The binder covers a mostly helical patch of the stress-response A/B barrel domain-containing protein from Nautiliaceae, where exposed hydrophobic side chains lie among charged ones and a strand runs along one edge. All structures and binding changes here are a model's predictions, not observations.

Target sequence: MIKHVVIFKTQKNAPLNEFKKRIEDLKIYIKEIKSIEVGIDIRFDKNPSDFCVITKVENIKDLEIYATHPKHLEVIEFIKPYIKERCVVDYEK

Starting antibody Fv: VH: EVQLVESGGGLVQPKGSLKLSCAASGFTFSSYFMNWVRQAPGKGLEWVARISALSSDPATYYADSVKDRFTISRDDSQSMLYLQMNNLKTEDTAMYYCVRAYYRYNGYYLISYFDYWGQGTLVTVSA VL: DIQMTQSTSSLSASLGDRVTISCRASQDINNDLNWYQQKPDGTVKVLIYYASKLQSGVPSRFSGSGSGTDYSLTISNLEQEDIATYFCQQYWTFPFTFGGGTKLEIK

Folding the sequences together gives this model.
């Protein structure tokens, strides 16, 4: 199993709740997603990020299918005007 | 090999209608965003419309010049792309290209360009 | 809508020359810009994507540069097969828009 963890900093006007809905709904369309969760920051520490996405897939091949899926690309197209920074880690669990 | 073959062009009067077709082969049609791009004689390229993939109700987008007059659609079971053109104007005279989009996200930026183009079908709108 | 301006509509150069074709966007497009080549027979192919990335199979004498609103395509060591019209195209937001094209001729 692969965990794909992405952390975003956004523009201040980003509609984070709409991001959460659209991203988590990807599970409806992309069978390779074993689980997907969006977390929105609640602590507001010094220099916080704004939201994260945690996606679980079976293997690297399935991660590539997720990454190239039209539904995923449509979501990226929607969020990209609001994204300032992106950090990622992929790890085996 | 990827092939895109347009048909349905011709001569039509202003305010008339015409439906263009594009037969696709050599790739998994349902997985690709598809587009129409046109070129008026002696002029540059103009993007017309895009339709999304892998959906029973795919998202559609249009250039302002054709919005509310043109409708892009697809039939994935037949590997066909369509452009319904209504209320045609002389300004719509162009070669119309069926175009496949290469569309990927590499984790840093979106990559989106038109990687395969048909040979085009000519639409002439003339009184 | 984002307007894409190629200020030079026609360009004449000699074999072996280095030429630069300019493209300006009416707003920042964050490198979401492609360069296409249209040959005289009408065939179109992408040369450069994401402002500066060379497409597979395209000779390395083609290069793209720029950021923000100002972008350029450079052709080094011009060859006869480079006779074509060159278009920039933005994909930052809908509607996608092309520049007006720059026709390159060999004198």

Each chain is numbered sequentially, without an antibody scheme. Binder residues are labelled heavy or light, and the rest are the target's.

The first variant changes light phenylalanine 94, which rests against Glu77, to lysine. Predicted affinity is higher, and this becomes the running best. The lysine makes a salt bridge with Glu77, probably suiting the carboxylate better than a ring does.

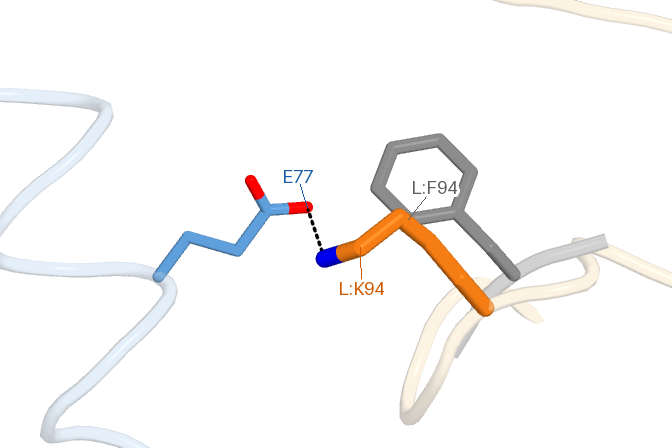
Light phenylalanine 94 to lysine beside Glu77, with the old side chain gray, the new one orange and the target blue. Dashes in these pictures mark polar contacts in a single prediction; the text goes by what most predictions agree on, which may be fewer bonds.

Next come heavy arginine 50 to asparagine and heavy glycine 107 to alanine. The arginine pairs with Glu77, and the glycine backbone hydrogen-bonds to Arg86. The variant is far less likely to bind, by the model, and has no reliable placement. Losing the salt bridge is a plausible cause, though the added methyl could contribute.

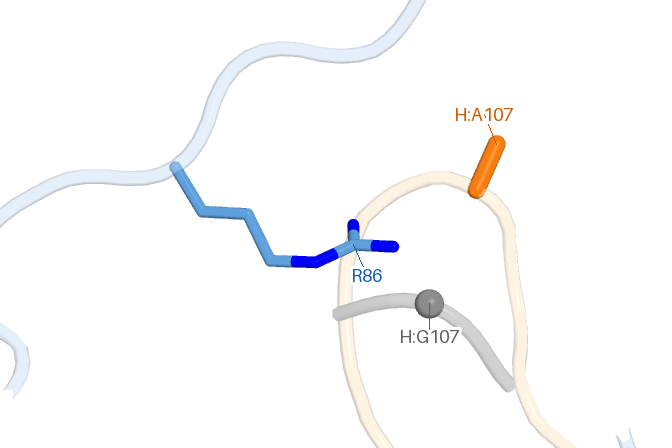
Heavy glycine 107 to alanine, near Arg86.

Heavy tyrosine 103 to histidine is combined with light tryptophan 92 to glutamate. The tyrosine lies on Leu73 and hydrogen-bonds to Glu77, while the tryptophan covers Lys80 and Pro81. This underperforms badly in silico, with no dependable binding geometry. Both replacements are smaller and more polar, so lost packing may be responsible.

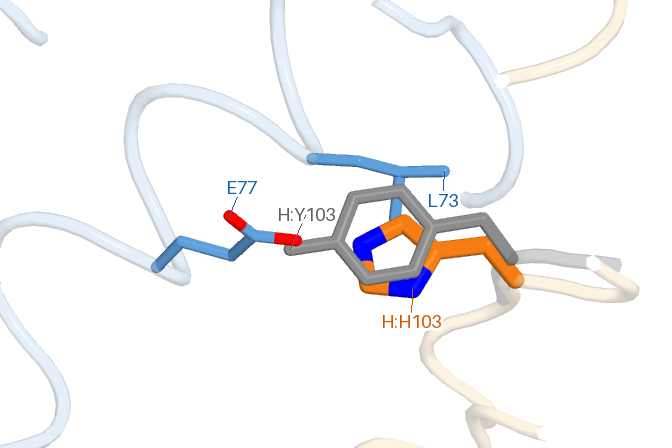
Heavy tyrosine 103 to histidine, with Leu73 and Glu77.

Heavy arginine 50 to tyrosine and light phenylalanine 96 to glutamine alter two neighbours of Glu77, its charge partner and a ring leaning on it. The pair is expected to hurt greatly. The model cannot settle on a complex, perhaps again for want of the arginine's charge.

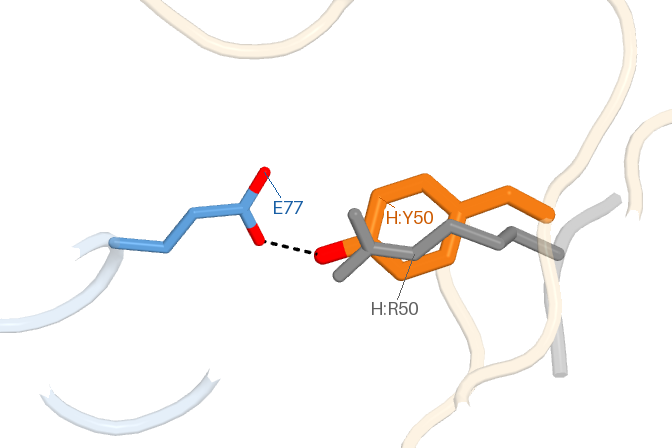
Heavy arginine 50 to tyrosine, beside Glu77.

In CDR-H2, heavy leucine 54, which sits on Pro70, goes to tyrosine, and heavy serine 55, which grazes Lys71, goes to leucine. Predicted affinity is lower. The tyrosine lies against His69 instead, and the new leucine finds no lasting partner, suggesting that extra bulk is poorly used here.

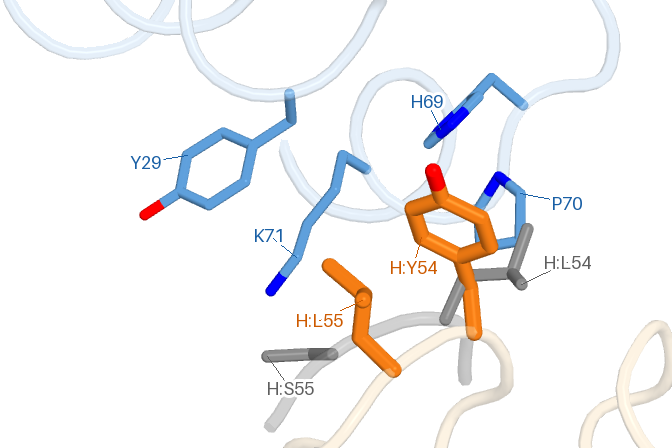
Heavy leucine 54 to tyrosine and serine 55 to leucine, with Tyr29, His69, Pro70 and Lys71.

Another variant takes heavy leucine 54 to glycine, removing the side chain on Pro70, and heavy tyrosine 103 to phenylalanine, removing the hydroxyl that bonds to Glu77. It outperforms the running best in silico and replaces it. The phenylalanine stays on Leu73, and the glycine only brushes His69, Pro70 and Lys71. Heavy Ser55 gains Tyr29 and heavy Leu110 gains Ile76, while heavy Ser52 loses its hydrogen bond to Glu74. The loops may settle better, but neither mutation can be credited alone.

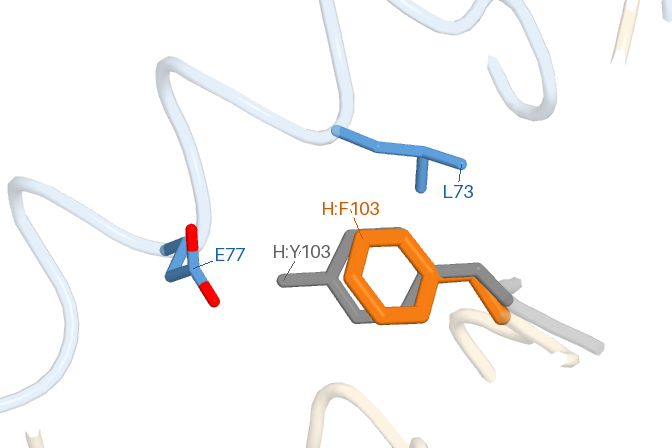
Heavy tyrosine 103 to phenylalanine, with Leu73 and Glu77.

Heavy arginine 50 to serine then accompanies heavy phenylalanine 103 to isoleucine, changing partners of Glu77 and Leu73 respectively. Predicted affinity is far lower, and the binder's position is uncertain. The missing arginine is the recurring suspect, so this says little about isoleucine.

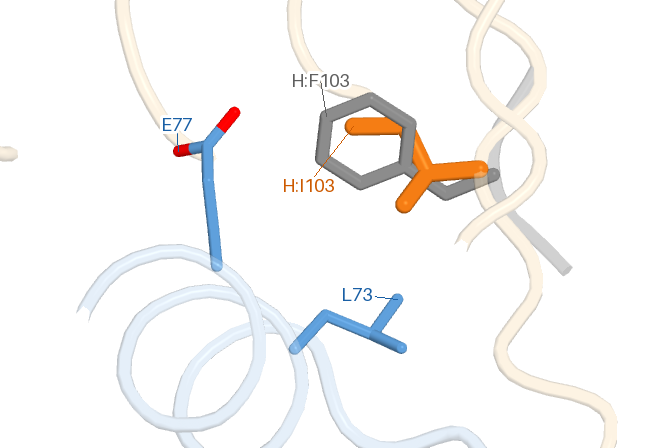
Heavy phenylalanine 103 to isoleucine, laid onto the earlier design's pose, with Leu73 and Glu77.

Light lysine 94, paired with Glu77, reverts to phenylalanine, while light serine 52, which has no stable target contact, becomes aspartate. The model sees essentially no difference, and the running best stays. The ring rests on Glu77, the aspartate stays clear of the target, and heavy Ser52 regains its bond to Glu74. That may offset the lost salt bridge, so the lysine's advantage seems to depend on context.

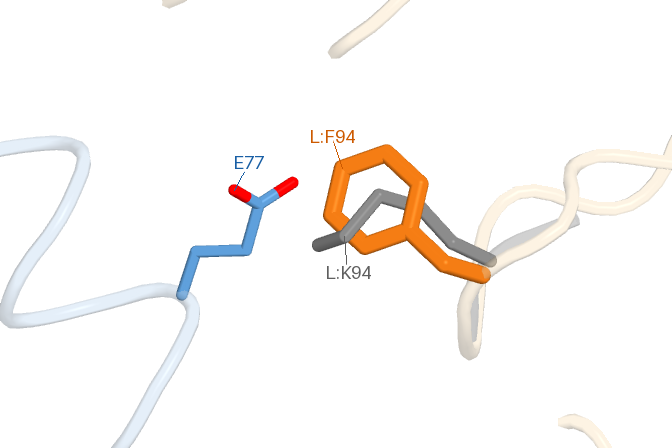
Light lysine 94 to phenylalanine, beside Glu77.

Heavy phenylalanine 103, on Leu73, is changed to tryptophan, and light tyrosine 91, whose backbone bonds to Lys80, to aspartate. The combination is expected to hurt. The indole spans Leu73 and Glu77, the aspartate pairs with Lys80, and other contacts appear, including heavy Phe33 on Leu73. However, packing is lost between heavy Ser55 and Tyr29, heavy Tyr105 and Arg86, and heavy Leu110 and Glu77. The gains may come at the cost of the surrounding fit.

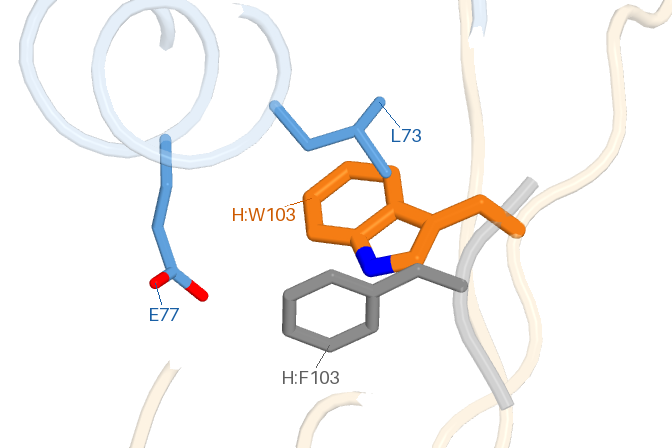
Heavy phenylalanine 103 to tryptophan, with Leu73 and Glu77.

In CDR-H3, heavy phenylalanine 103 to leucine joins heavy tyrosine 105 to phenylalanine. The former touches Leu73; the latter lies on Ile76 and Arg86, hydrogen-bonding to the arginine. This variant is more likely to bind, by the model, and is carried forward. Both positions keep their packing, though that hydrogen bond goes. Heavy Ser52 recovers its bond to Glu74, and heavy Leu110 leaves Ile76. Nonpolar contact appears sufficient at both mutated sites.

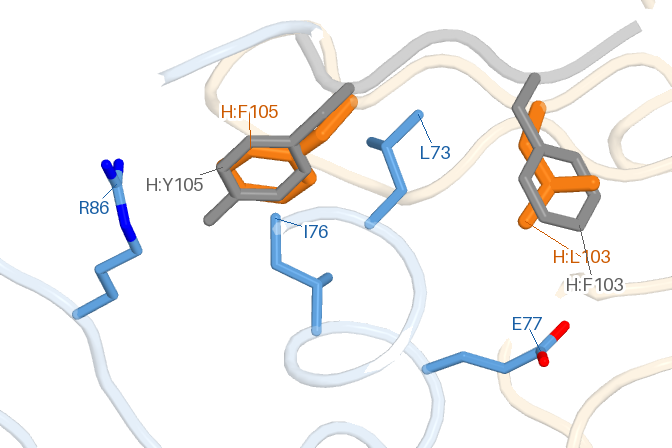
Heavy tyrosine 105 to phenylalanine and phenylalanine 103 to leucine, with Leu73, Ile76, Glu77 and Arg86.

Heavy leucine 110, lying against Glu77 and Lys80, changes to phenylalanine on its own. Predicted affinity is higher, making this the running best. The ring keeps both contacts and reaches Ile76, although light Trp92 stops packing against Lys80. The broader side chain probably covers this face of the helix more fully.

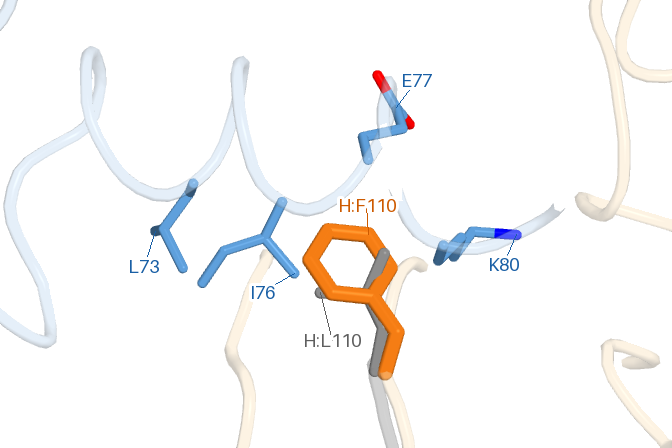
Heavy leucine 110 to phenylalanine, with Leu73, Ile76, Glu77 and Lys80.

Heavy phenylalanine 105 to tyrosine restores the hydroxyl on the ring that touches Ile76 and Arg86. It underperforms in silico. The packing persists and light Thr93 picks up Pro81, but the hydroxyl makes no bond to Arg86, and heavy Gly107 loses its own. The two bonds coexisted earlier, so the hydroxyl may fit poorly in the loop as it now stands.

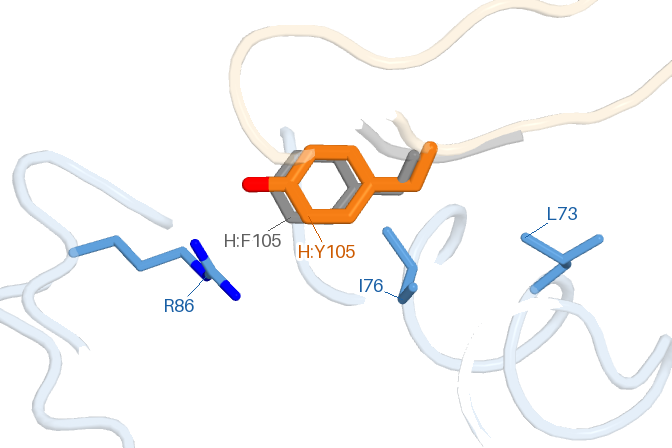
Heavy phenylalanine 105 to tyrosine, with Leu73, Ile76 and Arg86.

Heavy phenylalanine 105 to leucine and heavy phenylalanine 110 to methionine replace the rings that share Ile76, one also touching Arg86, the other Glu77 and Lys80. Predicted affinity is much lower. Both replacements reach Ile76, and the methionine touches Leu73, but their contacts with the charged residues vanish. Flat rings likely cover those long side chains better.

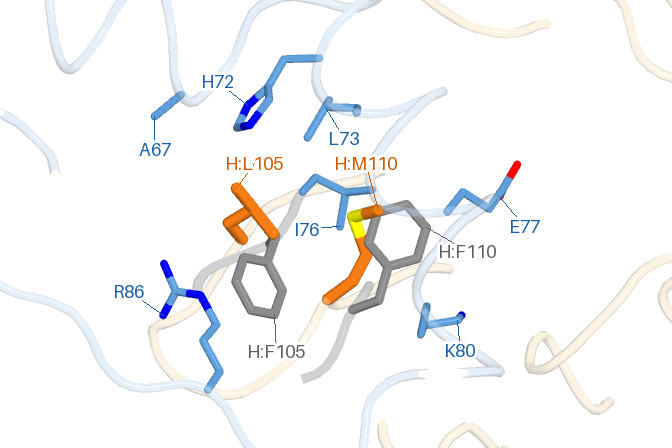
Heavy phenylalanine 110 to methionine and phenylalanine 105 to leucine, with Leu73, Ile76, Glu77, Lys80 and Arg86.

Heavy phenylalanine 105 to alanine is tried with heavy glycine 107 to valine. Both originals contact Arg86, and the ring also lies on Ile76. The variant is less likely to bind, by the model. The valine preserves the backbone hydrogen bond, while the alanine touches only Ile76, making the lost ring the likelier cause.

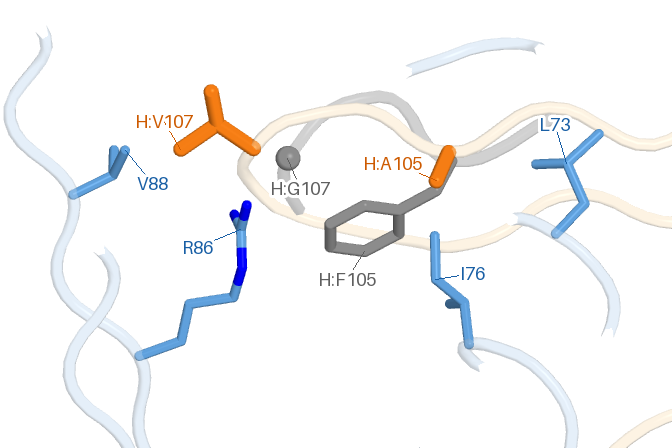
Heavy phenylalanine 105 to alanine and glycine 107 to valine, with Leu73, Ile76, Arg86 and Val88.

Heavy serine 112, which skims Glu77, becomes asparagine, and light aspartate 32, salt-bridged to Lys80, becomes glutamate. The pair is expected to help and enters the running best. The asparagine remains marginal, whereas the glutamate keeps the bridge and also packs along Lys80. Its extra methylene may explain the gain, though it is not tested separately.

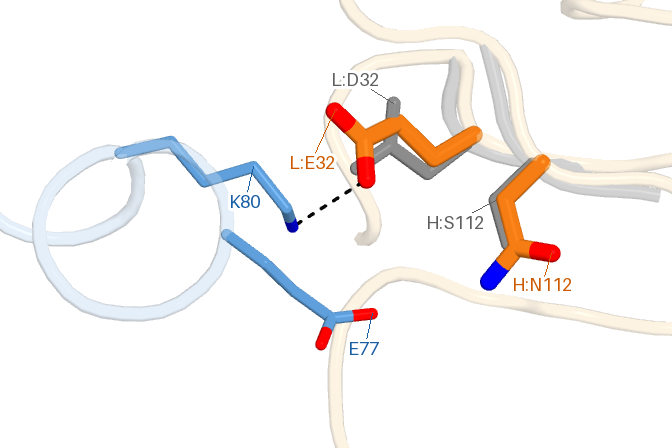
Light aspartate 32 to glutamate and heavy serine 112 to asparagine, with Glu77 and Lys80.

Heavy phenylalanine 33 to valine and light phenylalanine 96 to leucine shrink a ring over Pro70 and Glu74 and another at the fringe of Glu77. This underperforms in silico. The valine retains only Glu74, and the leucine has no consistent contact. Heavy Arg50 and the heavy Ala53 backbone gain polar links to Glu74, and heavy Leu103 packs on Leu73, apparently too little to repay the lost aromatic surface.

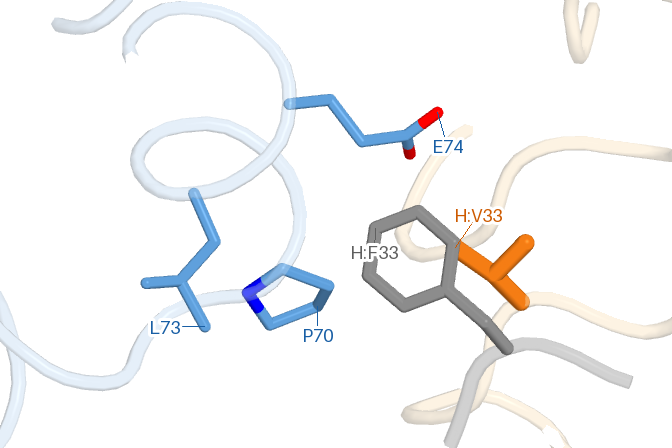
Heavy phenylalanine 33 to valine, with Pro70, Leu73 and Glu74.

The best design overall thus carries heavy Gly54, Leu103, Phe105, Phe110 and Asn112, with light Glu32 and Lys94. Its predicted affinity is far higher than the starting antibody's, and its interface is modelled with confidence.

Final sequence: VH: EVQLVESGGGLVQPKGSLKLSCAASGFTFSSYFMNWVRQAPGKGLEWVARISAGSSDPATYYADSVKDRFTISRDDSQSMLYLQMNNLKTEDTAMYYCVRAYLRFNGYYFINYFDYWGQGTLVTVSA VL: DIQMTQSTSSLSASLGDRVTISCRASQDINNELNWYQQKPDGTVKVLIYYASKLQSGVPSRFSGSGSGTDYSLTISNLEQEDIATYFCQQYWTKPFTFGGGTKLEIK

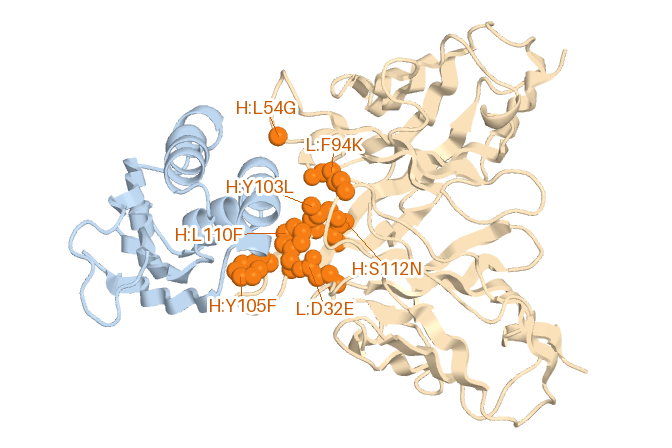
The final complex, with the target pale blue, the binder pale orange and side chains that differ from the start as orange spheres.

The predictions favor matched charges at Glu77 and Lys80. Glu77 takes heavy Arg50 and, less decisively, light Lys94. Every variant lacking that arginine fares far worse in the model, although each carries a second mutation. Lys80 suits an acid at light 32, with glutamate in the best design, while light Trp92 bonds to its neighbourhood through the backbone, at Lys80 itself, and covers Pro81.

They also favor phenylalanines at heavy 105 and 110, spanning Ile76 and the adjoining charged side chains, with the heavy 107 backbone bonded to Arg86. Heavy Phe33 covers Pro70 and Glu74, heavy Ser52 bonds to Glu74, and a moderate hydrophobic residue suffices at heavy 103, near Leu73. The changes to avoid, judged mostly from paired mutations, are removing heavy Arg50, trading the interface rings at heavy 33, 105 and 110 or light 92 for smaller side chains, enlarging heavy 54 and 55 together, and returning the hydroxyl to heavy 105.